# An antibody Fv against a halobacterial sigma-70 family RNA polymerase sigma factor

Target sequence: MVASYDPEKHQFEDVDLAWDDQDFLERVTELIAGELSLHEAIDWVVVEEAERYTVAQWADVRDVTEDAVRSNIHAAREKLLIESE

Starting Fv, with the heavy and light chains each numbered sequentially: VH: EVQLVESGPALVKPTQTLTLTCSFSGFSLSSLDVGVSWIRQPPGKALEWLALIRSRLLSDYITYSSSLKTRLTISKDTSKSQVVLTMTNMDPVDTATYYCARGRVNRYGVVSAFDLWGRGTLVTVSS VL: QPVLTQPPSASGTPGQRVTISCSGSSSFIERNLISWYQQVPGTAPKLLIYGNSKRASGVPDRFSGSKSATSASLAISGLQSEDEADYYCAAHSLSPSPFSVFGGGTKLTVL

The two are predicted to dock like this:
């Protein structure tokens, strides 16, 4: 199932979209440069930051278990909470 | 020397637009490890975060306090080492000392602290 | 908007250890970075603690920060008269959009 889509936001201007492809690309790239793995960065951004998909929905899209998605999000959160020196 | 200094009007009438400038030195907003925030404090009351601007690789990243976002605009001029905050429709409850502060941005793009503050500028909103 | 709750006041005598708490809704503290600030009346805030527990440069080691699942704490050991100030916690949210929020502040009185 695709993440829930607010038709009223679509009926407004494009400026109402929470995340476009450029925002997603820049954010994932930033996280990978910060040494998250590819799937840690993608799963974190799609589920936690953009809130585009739930864990269950995203697991279905990626054809993996929900636990695999949760594991990547947990690993991402642990890294994000570490202060860089 | 690393510092930030706020400037702007001391007195604003209700409904007017406030424009504040943060002039800083000793660091650059083209760096990915810093950002600038505005934070205000009504007399005798708590600190309230207003906005953040920081650089990303291709574009700036801007966030606002959710309760005030329709009234706020933040921008930067990296060549002048300045950040500007605009706040529309001022009201007497907006009377506060306004601070700009440097935010430390970690390698994941997360602000972790405001490690340097300007001395603040008092803005009074009154007829 | 998230709320960080601090006691409005705290007090101690010189040499004592004082703890100031900062609490939020379920898991909010656990999921976000916490920083602490000292504000001497009439001055700008000064960073004391960042990244939950790391001291800023120049901050005496009698200041320490800690975090549990539901609250963050600033501890001041060996209390001194110059520690009399207002103290603020702040949380720096990671999602859905980065923002910061301050606690209501704690006025520390040194008796």
């Amino acid at each position: 199932m695709v993440a829930s889509y607010d038709p009223e936001k679509h009926q407004f201007e494009d400026v109402d979209l929470a995340w476009d492809d450029q925002d997603f690309l820049e954010r994932v790239t930033e996280l990978i440069a910060g040494e998250l793995s590819l799937h840690e960065a993608i799963d974190w951004v799609v589920v936690e930051e953009a809130e585009r998909y739930t864990v269950a929905q995203w697991a279905d899209v990626r054809d993996v278990t929900e636990d695999a998605v949760r594991s990547n999000i947990h690993a991402a959160r642990e890294k994000l909470l570490i202060e860089s020196e | 020397e690393v510092q930030l200094v706020e400037s702007g009007p001391a007195l604003v009438k209700p409904t007017q637009t406030l424009t504040l400038t943060c002039s800083f030195s000793g660091f650059s907003l083209s760096s990915l490890d810093v950002g600038v925030s505005w934070i205000r404090q009504p007399p005798g009351k708590a600190l309230e975060w207003l906005a953040l601007i920081r650089s990303r690789l291709l574009s700036d990243y801007i966030t606002y306090s959710s309760s005030l976002k329709t009234r706020l605009t933040i921008s930067k001029d990296t060549s002048k080492s300045q950040v500007v905050l605009t706040m529309t429709n001022m009201d007497p409850v907006d009377t506060a000392t306004y601070y700009c502060a440097r935010g430390r941005v970690n390698r994941y793009g997360v602000v972790s602290a405001f490690d340097l503050w300007g001395r603040g500028t008092l803005v009074t909103v009154s007829s | 908007q998230p709320v960080l709750t601090q006691p409005p006041s705290a007090s101690g005598t010189p040499g004592q250890r004082v703890t100031i708490s900062c609490s939020g809704s379920s898991s909010f503290i656990e999921r976000n970075l916490i920083s602490w600030y000292q504000q001497v009346p009439g001055t700008a805030p000064k960073l004391l603690i960042y990244g939950n527990s790391k001291r800023a440069s120049g901050v005496p080691d009698r200041f320490s920060g800690s975090k549990s699942a539901t609250s963050a704490s600033l501890a001041i050991s060996g209390l001194q008269s110059e520690d009399e100030a207002d103290y603020y916690c702040a949380a720096h949210s990671l999602s859905p959009s980065p923002f910061s929020v301050f606690g209501g502040g704690t006025k520390l009185t040194v008796l």

Every structure and every effect on binding described here comes from computation, not from experiment.

## The heavy loops and the target's D23–G34 helix

The first mutant pairs heavy G109L with heavy V110A and comes out far behind the starting design in the prediction. In the parent, both CDR-H3 residues only graze the target, G109 near R27 and E30, and V110 near R27 and L80. The mutant cannot be placed reliably, so its contacts are unknown. A leucine may not fit where glycine lets the loop approach the helix, though the smaller side chain at 110 could also matter.

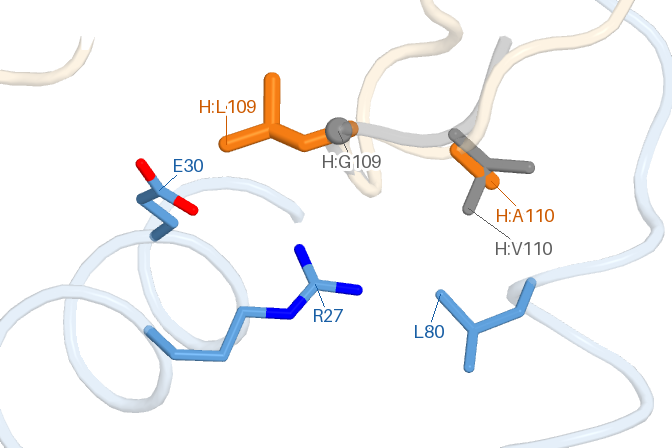
Heavy G109L and V110A near target R27, E30 and L80, with old side chains gray, new ones orange and target residues blue. The close-ups each come from a single predicted structure, whose polar contacts are dashed; the text counts only contacts that most of the models share.

Heavy R56Y with light R31Y leaves predicted binding about unchanged. Heavy R56, in CDR-H2, forms salt bridges with target D23 and E26, whereas tyrosine lies against E26 and R27. Light Y31, in CDR-L1, keeps the contact with target R77 without setting one positive charge beside another. Hydrogen bonds also appear from the heavy L57 backbone to target E26 and from heavy N106 to target E83. Gains and losses may cancel, and the parent stays.

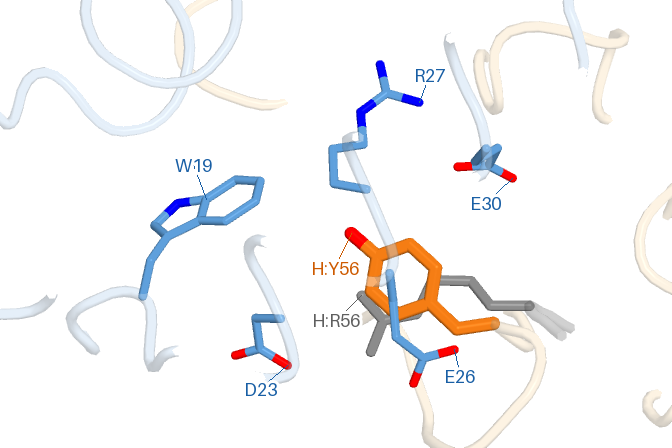
Heavy R56Y among target W19, D23, E26, R27 and E30.

Heavy R56Q and light L33W together also come out level with the parent in the prediction. Glutamine gives up the salt bridges but touches target E26 and hydrogen-bonds to E30. In CDR-L1, light L33 rests on target L81, while the larger tryptophan covers L80 through E83 and hydrogen-bonds to the L80 backbone. The wider contact brings no net gain in this pairing, and neither mutation is kept.

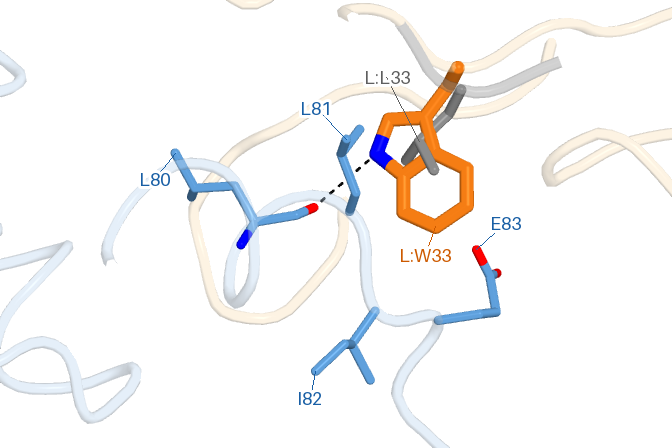
Light L33W beside target L80, L81, I82 and E83.

## The rim of the interface and CDR-H2

Heavy L32R combined with light Y50N is expected to help. Heavy position 32, in CDR-H1, has no lasting target contact as either residue. Light Y50, a framework residue, brushes target E83, and the smaller asparagine brushes both E83 and S84. Heavy N106 also gains contact with target S84. The target's C-terminal tail may settle more easily beside a small polar group, but these faint changes do not establish which mutation matters. Both pass into the new parent.

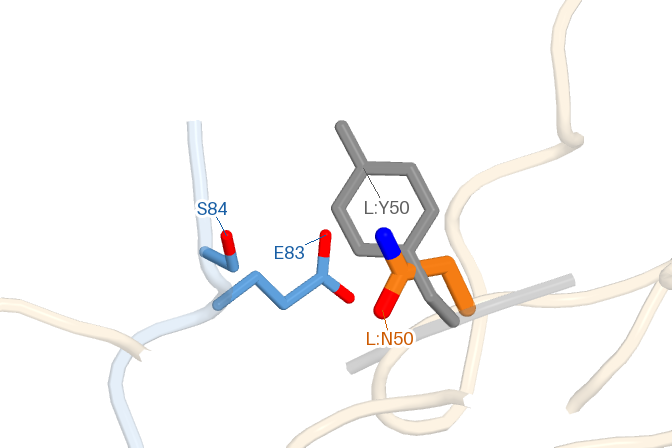
Light Y50N next to target E83 and S84.

With heavy L58R and heavy S112I, the mutant falls far behind in the prediction. The parent's L58 leans on target E26 and hydrogen-bonds to it through the backbone, while S112, in CDR-H3, just reaches target S84. No dependable model of the mutant complex emerges. Arginine might seem a good match for a glutamate, but it could disturb the CDR-H2 backbone, and isoleucine could crowd the tail. Both are dropped.

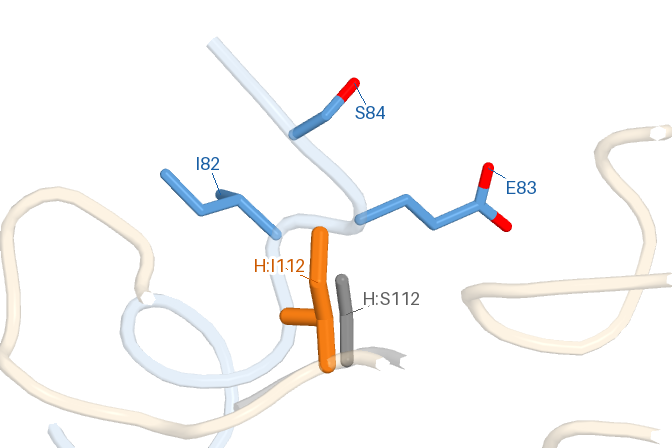
Heavy S112I near target I82, E83 and S84.

Heavy L57G with light R31D makes no appreciable difference to predicted binding. Heavy L57 only skims target E26 and glycine loses that touch, while neighboring CDR-H2 residues give up some of their own E26 contacts. In this parent, light R31 forms a salt bridge with target E48 and sits against the like-charged R77. Aspartate loses the bridge but retains the R77 contact and backbone hydrogen bond, and light N50 gains a hydrogen bond to target S84. Position 31 appears to tolerate either charge. The parent is unchanged.

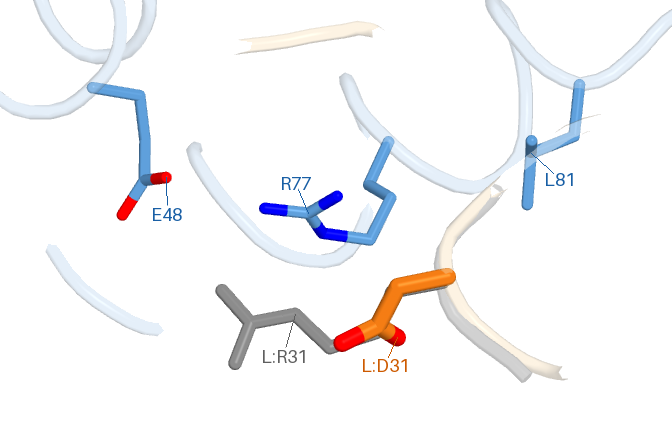
Light R31D with target E48, R77 and L81.

Heavy R54H together with light L94E is expected to hurt badly. Heavy R54, in CDR-H2, pairs with target E30 despite the nearby positive charge of R27. Light L94, in CDR-L3, nestles against target W44, L80 and L81. The mutant's placement is too uncertain to read. Histidine is shorter than arginine and mostly uncharged, and glutamate brings a charge to a hydrophobic patch, so either could account for the loss. Neither is retained.

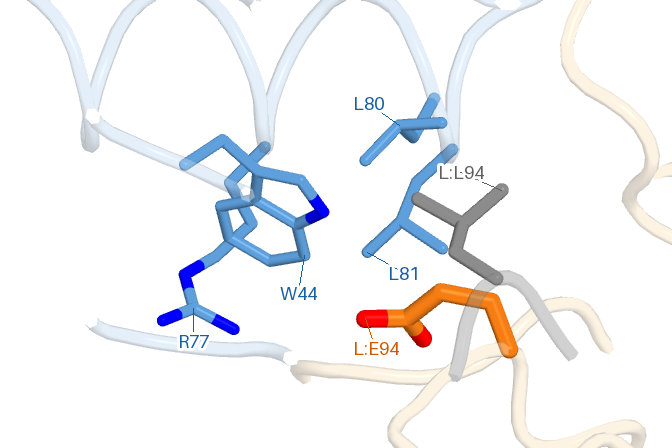
Light L94E facing target W44, R77, L80 and L81.

## CDR-H3 between the helix and the C-terminal tail

The prediction puts heavy L58N with heavy N106M far behind the parent. Besides replacing the leucine that lies on target E26, this mutant removes an amide that hydrogen-bonds to the backbone of target L80 and I82 and touches I82 and S84. Methionine cannot offer the same side-chain hydrogen bonds. With no trustworthy complex to inspect, the effects cannot be separated, and the pair is discarded.

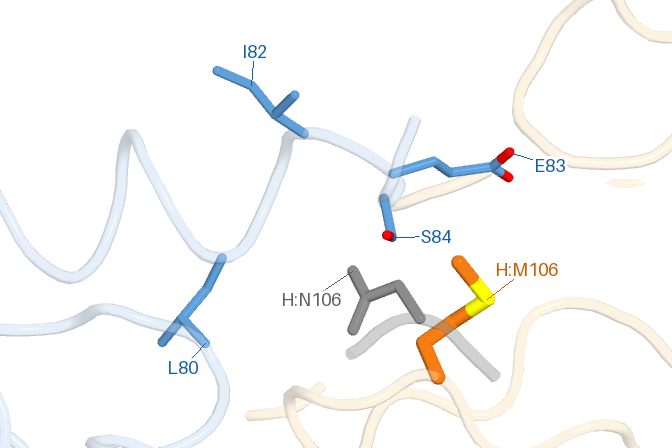
Heavy N106M beside target L80, I82, E83 and S84.

Heavy N106V, paired with light S53R, is likewise expected to hurt greatly. Light S53, in CDR-L2, has only a glancing contact with target E83, and the mutant again lacks a reliable placement. Valine is close to asparagine in size but has no polar group for the target's backbone. The two nonpolar replacements suggest that N106 holds the tail through its amide, although each comes with a second mutation. The parent keeps N106 and S53.

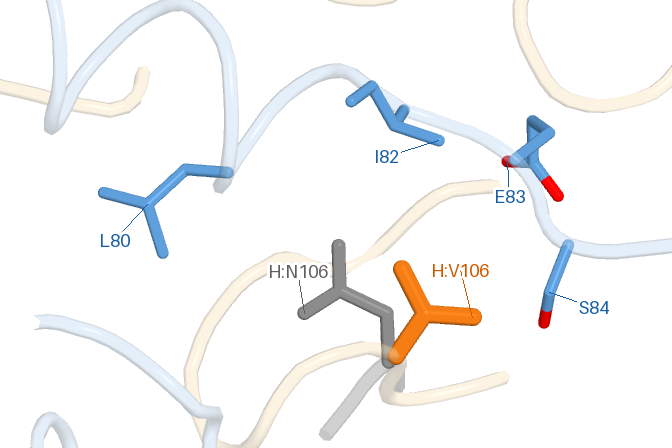
Heavy N106V against target L80, I82, E83 and S84.

Heavy V105S and heavy Y108V together come out far behind in the prediction. V105 makes only marginal contact with target S84. Y108, by contrast, sits among target L31, G34, L36, K79, L80 and I82, hydrogen-bonding to the G34 backbone and, through its own backbone, to R27. The mutant's contacts cannot be determined, but valine has neither the reach nor the hydroxyl of tyrosine, making position 108 the likelier cause. Neither mutation goes forward.

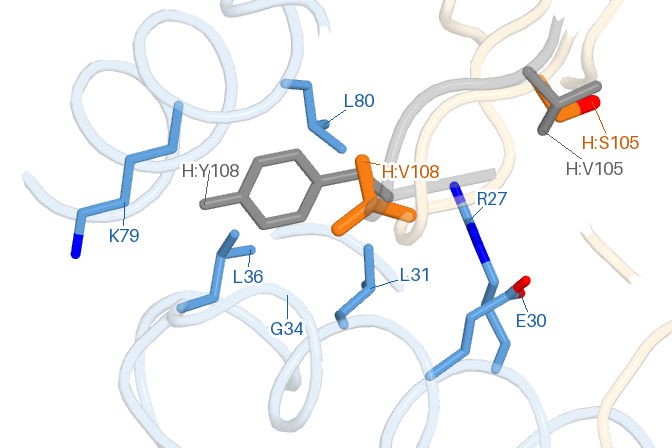
Heavy Y108V and V105S with target R27, E30, L31, G34, L36, K79 and L80.

A large predicted loss follows from heavy R107L with light E30A, and both are set aside. Heavy R107 touches target G34 and I82 and hydrogen-bonds to the backbone of G34, at the end of the helix. Light E30 is only at the fringe of target L81. The mutant gives no credible bound arrangement. Arginine suits the exposed carbonyls at a helix's C-terminal end, and leucine's inability to bond there may explain the result.

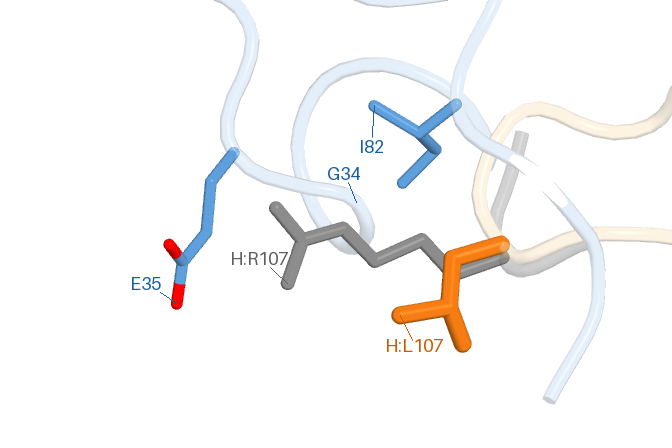
Heavy R107L, laid onto the parent's pose, near target G34, E35 and I82.

## The light loops and both sides of CDR-H3

Light R31H with light A56P comes out ahead in the prediction. Histidine stays against target R77 without the like-charge pairing, but loses the backbone hydrogen bond to R77 and the salt bridge to E48. Light position 56, in CDR-L2, makes no steady contact before or after. Charge relief alone is an incomplete explanation, since the tyrosine and aspartate mutants also provide it and come out level. Histidine may fit better, or proline may stiffen its loop. Both mutations join the parent.

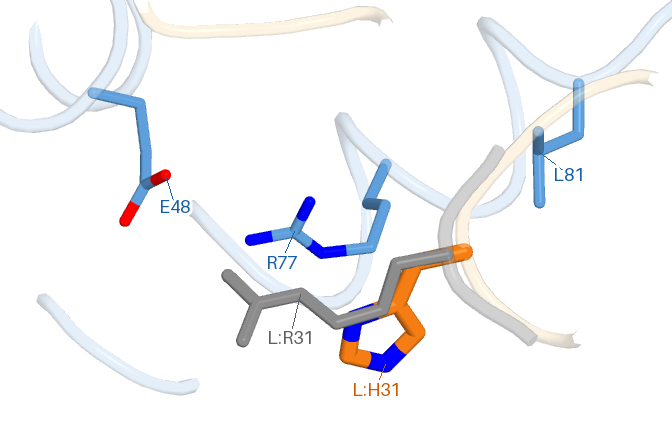
Light R31H near target E48, R77 and L81.

Heavy R107N with heavy A113Y is expected to hurt. The short asparagine loses arginine's hydrogen bond to the target G34 backbone and only skirts E30, G34 and S84. Tyrosine reaches target E83 from a CDR-H3 position that had no steady contact, and heavy S112 switches its hydrogen bond from target S84 to E83. The added tail contacts apparently do not make up for a looser hold on the helix end, so the parent stands.

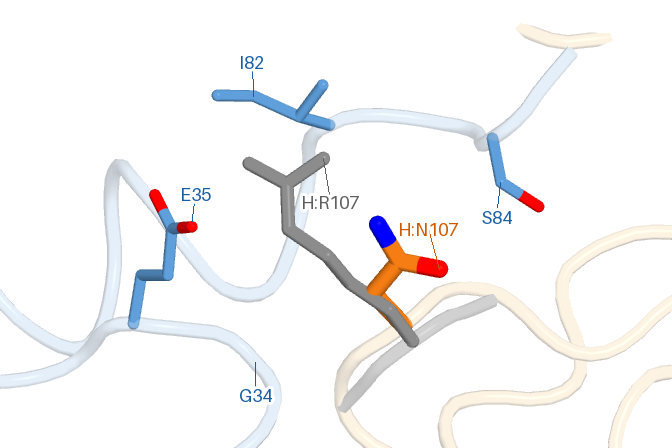
Heavy R107N with target G34, E35, I82 and S84.

The prediction places heavy R104L with light P98W ahead of the parent. Heavy R104, in CDR-H3, hardly meets target S84, whereas L104 hydrogen-bonds to it through the backbone. Light position 98, in CDR-L3, has no settled target contact as proline or tryptophan, but nearby light P96 gains contact with target E49. The heavy L57 backbone also bonds to target E26. This pattern suggests better loop positioning, with neither mutation's share isolated. The pair is carried forward.

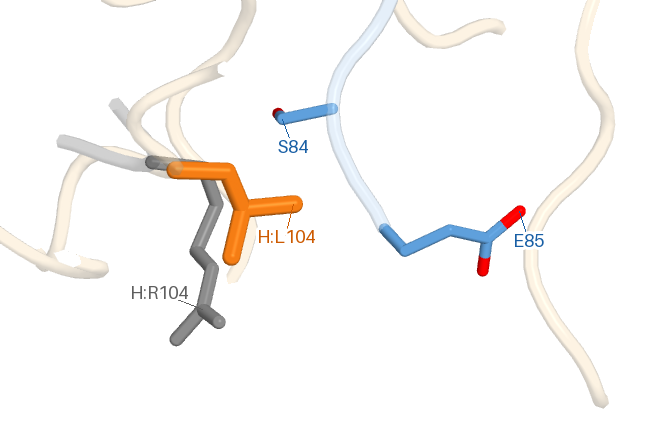
Heavy R104L beside target S84 and E85.

Made on this new parent, heavy R107N with heavy A113Y again comes out behind in the prediction and is not kept. Asparagine once more trades the hydrogen bond to target G34 for faint contact with E30 and G34, and Y113 now only brushes target S84. Heavy L104 loses its bond to S84, and heavy N106 and Y108 lose contact with target I82. The disturbance seems to spread along CDR-H3.

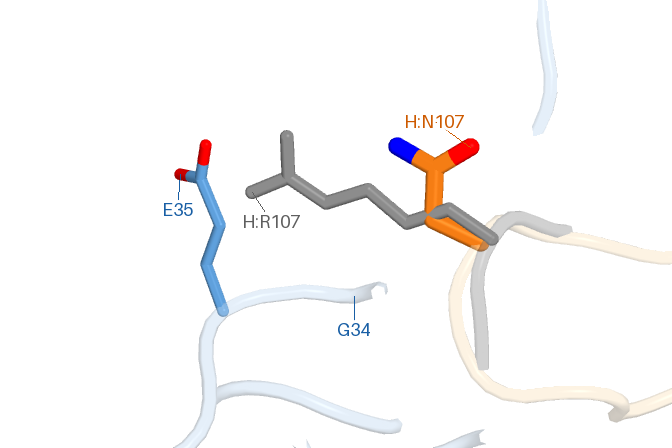
Heavy R107N near target G34 and E35.

Heavy R107N combined with light S100F is expected to hurt severely, and the parent remains. N107 again makes only fleeting contact with target E30 and G34. Heavy L104 loses its bond to target S84, and heavy N106 loses both its I82 contact and its bond to the L80 backbone. Light position 100, in CDR-L3, stays clear of the target as either residue. The larger drop than with A113Y must involve the partner mutations, and phenylalanine may act indirectly by displacing neighboring loops.

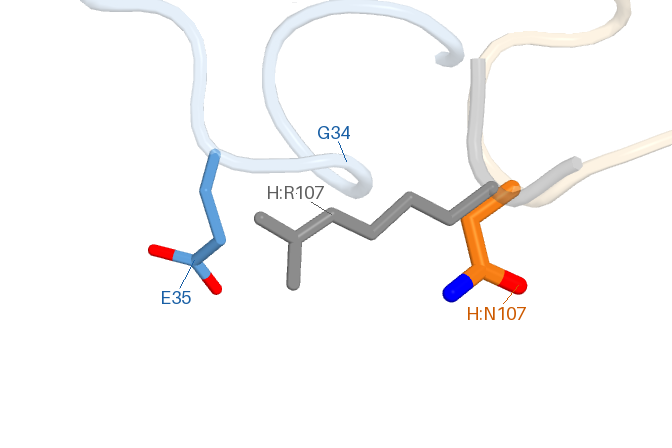
Heavy R107N alongside target G34 and E35.

Heavy R107F and heavy Y108N together fall behind in the prediction and are not adopted. Phenylalanine leaves target G34 and touches E85 instead. N108 retains the backbone bond to target R27 and the L80 contact, and bonds to the backbone of E35 and K79, but loses tyrosine's contacts with L31, G34, L36 and I82. Heavy L104 and S112 also lose bonds to target S84. Asparagine's polar contacts may explain why the loss is smaller than in the Y108V mutant, although the partners and parents differ.

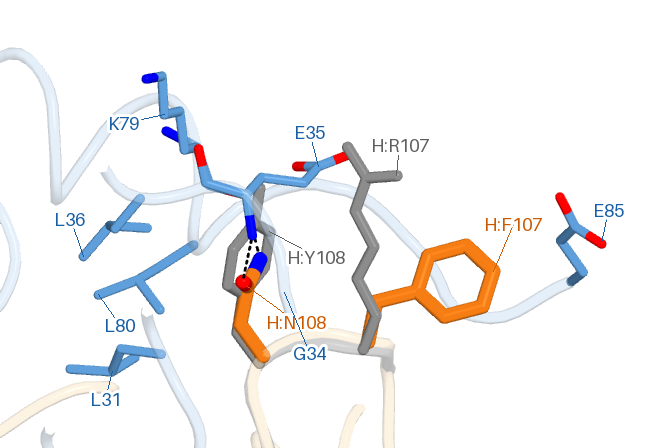
Heavy Y108N and R107F among target L31, G34, E35, L36, K79, L80 and E85.

## The whole interface

The best design carries heavy L32R and R104L with light R31H, Y50N, A56P and P98W. It comes out far ahead of the start in the prediction, with a confidently modelled interface.

Its sequence is: VH: EVQLVESGPALVKPTQTLTLTCSFSGFSLSSRDVGVSWIRQPPGKALEWLALIRSRLLSDYITYSSSLKTRLTISKDTSKSQVVLTMTNMDPVDTATYYCARGLVNRYGVVSAFDLWGRGTLVTVSS VL: QPVLTQPPSASGTPGQRVTISCSGSSSFIEHNLISWYQQVPGTAPKLLINGNSKRPSGVPDRFSGSKSATSASLAISGLQSEDEADYYCAAHSLSPSWFSVFGGGTKLTVL

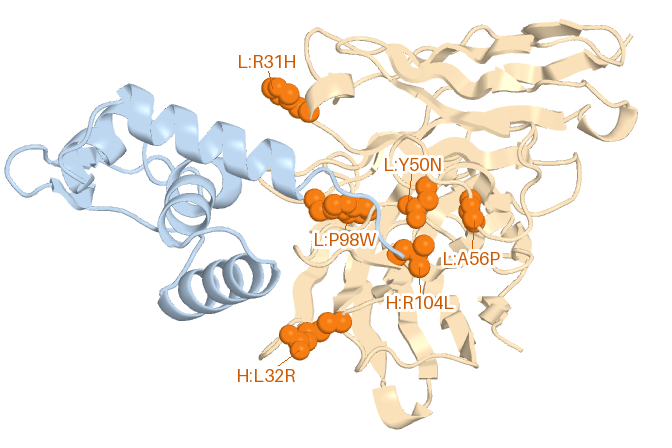
The final complex, with the target pale blue, the Fv pale orange and side chains that differ from the start as orange spheres.

Because the mutations come in pairs, preferences at single positions are inferences. The predictions favor keeping the CDR-H3 core: heavy N106 as an amide for the backbone of target L80 and I82, heavy R107 as a long hydrogen-bond donor for target G34, and heavy Y108 as an aromatic ring among target L31, L36 and L80. They also favor retaining heavy G109 and V110 beside these.

On the target's acidic helix, the modelled interface uses heavy R54 for a salt bridge to E30, and heavy L57, L58 and S59 for backbone bonds to E26. Heavy R56 pairs with target D23 and E26 but appears replaceable. The target's W44, L80 and L81 patch suits a hydrophobic residue at light 94. The tail is met by small polar groups at light 50 and heavy 112, the backbone of heavy L104, and light K54, which pairs with target E85.

The predicted gains come from peripheral positions, including histidine at light 31 beside target R77, and some of these never touch the target. The predictions argue against nonpolar residues at heavy 106, giving up heavy R107, L58 or R54, shrinking heavy Y108, and putting a charge at light 94.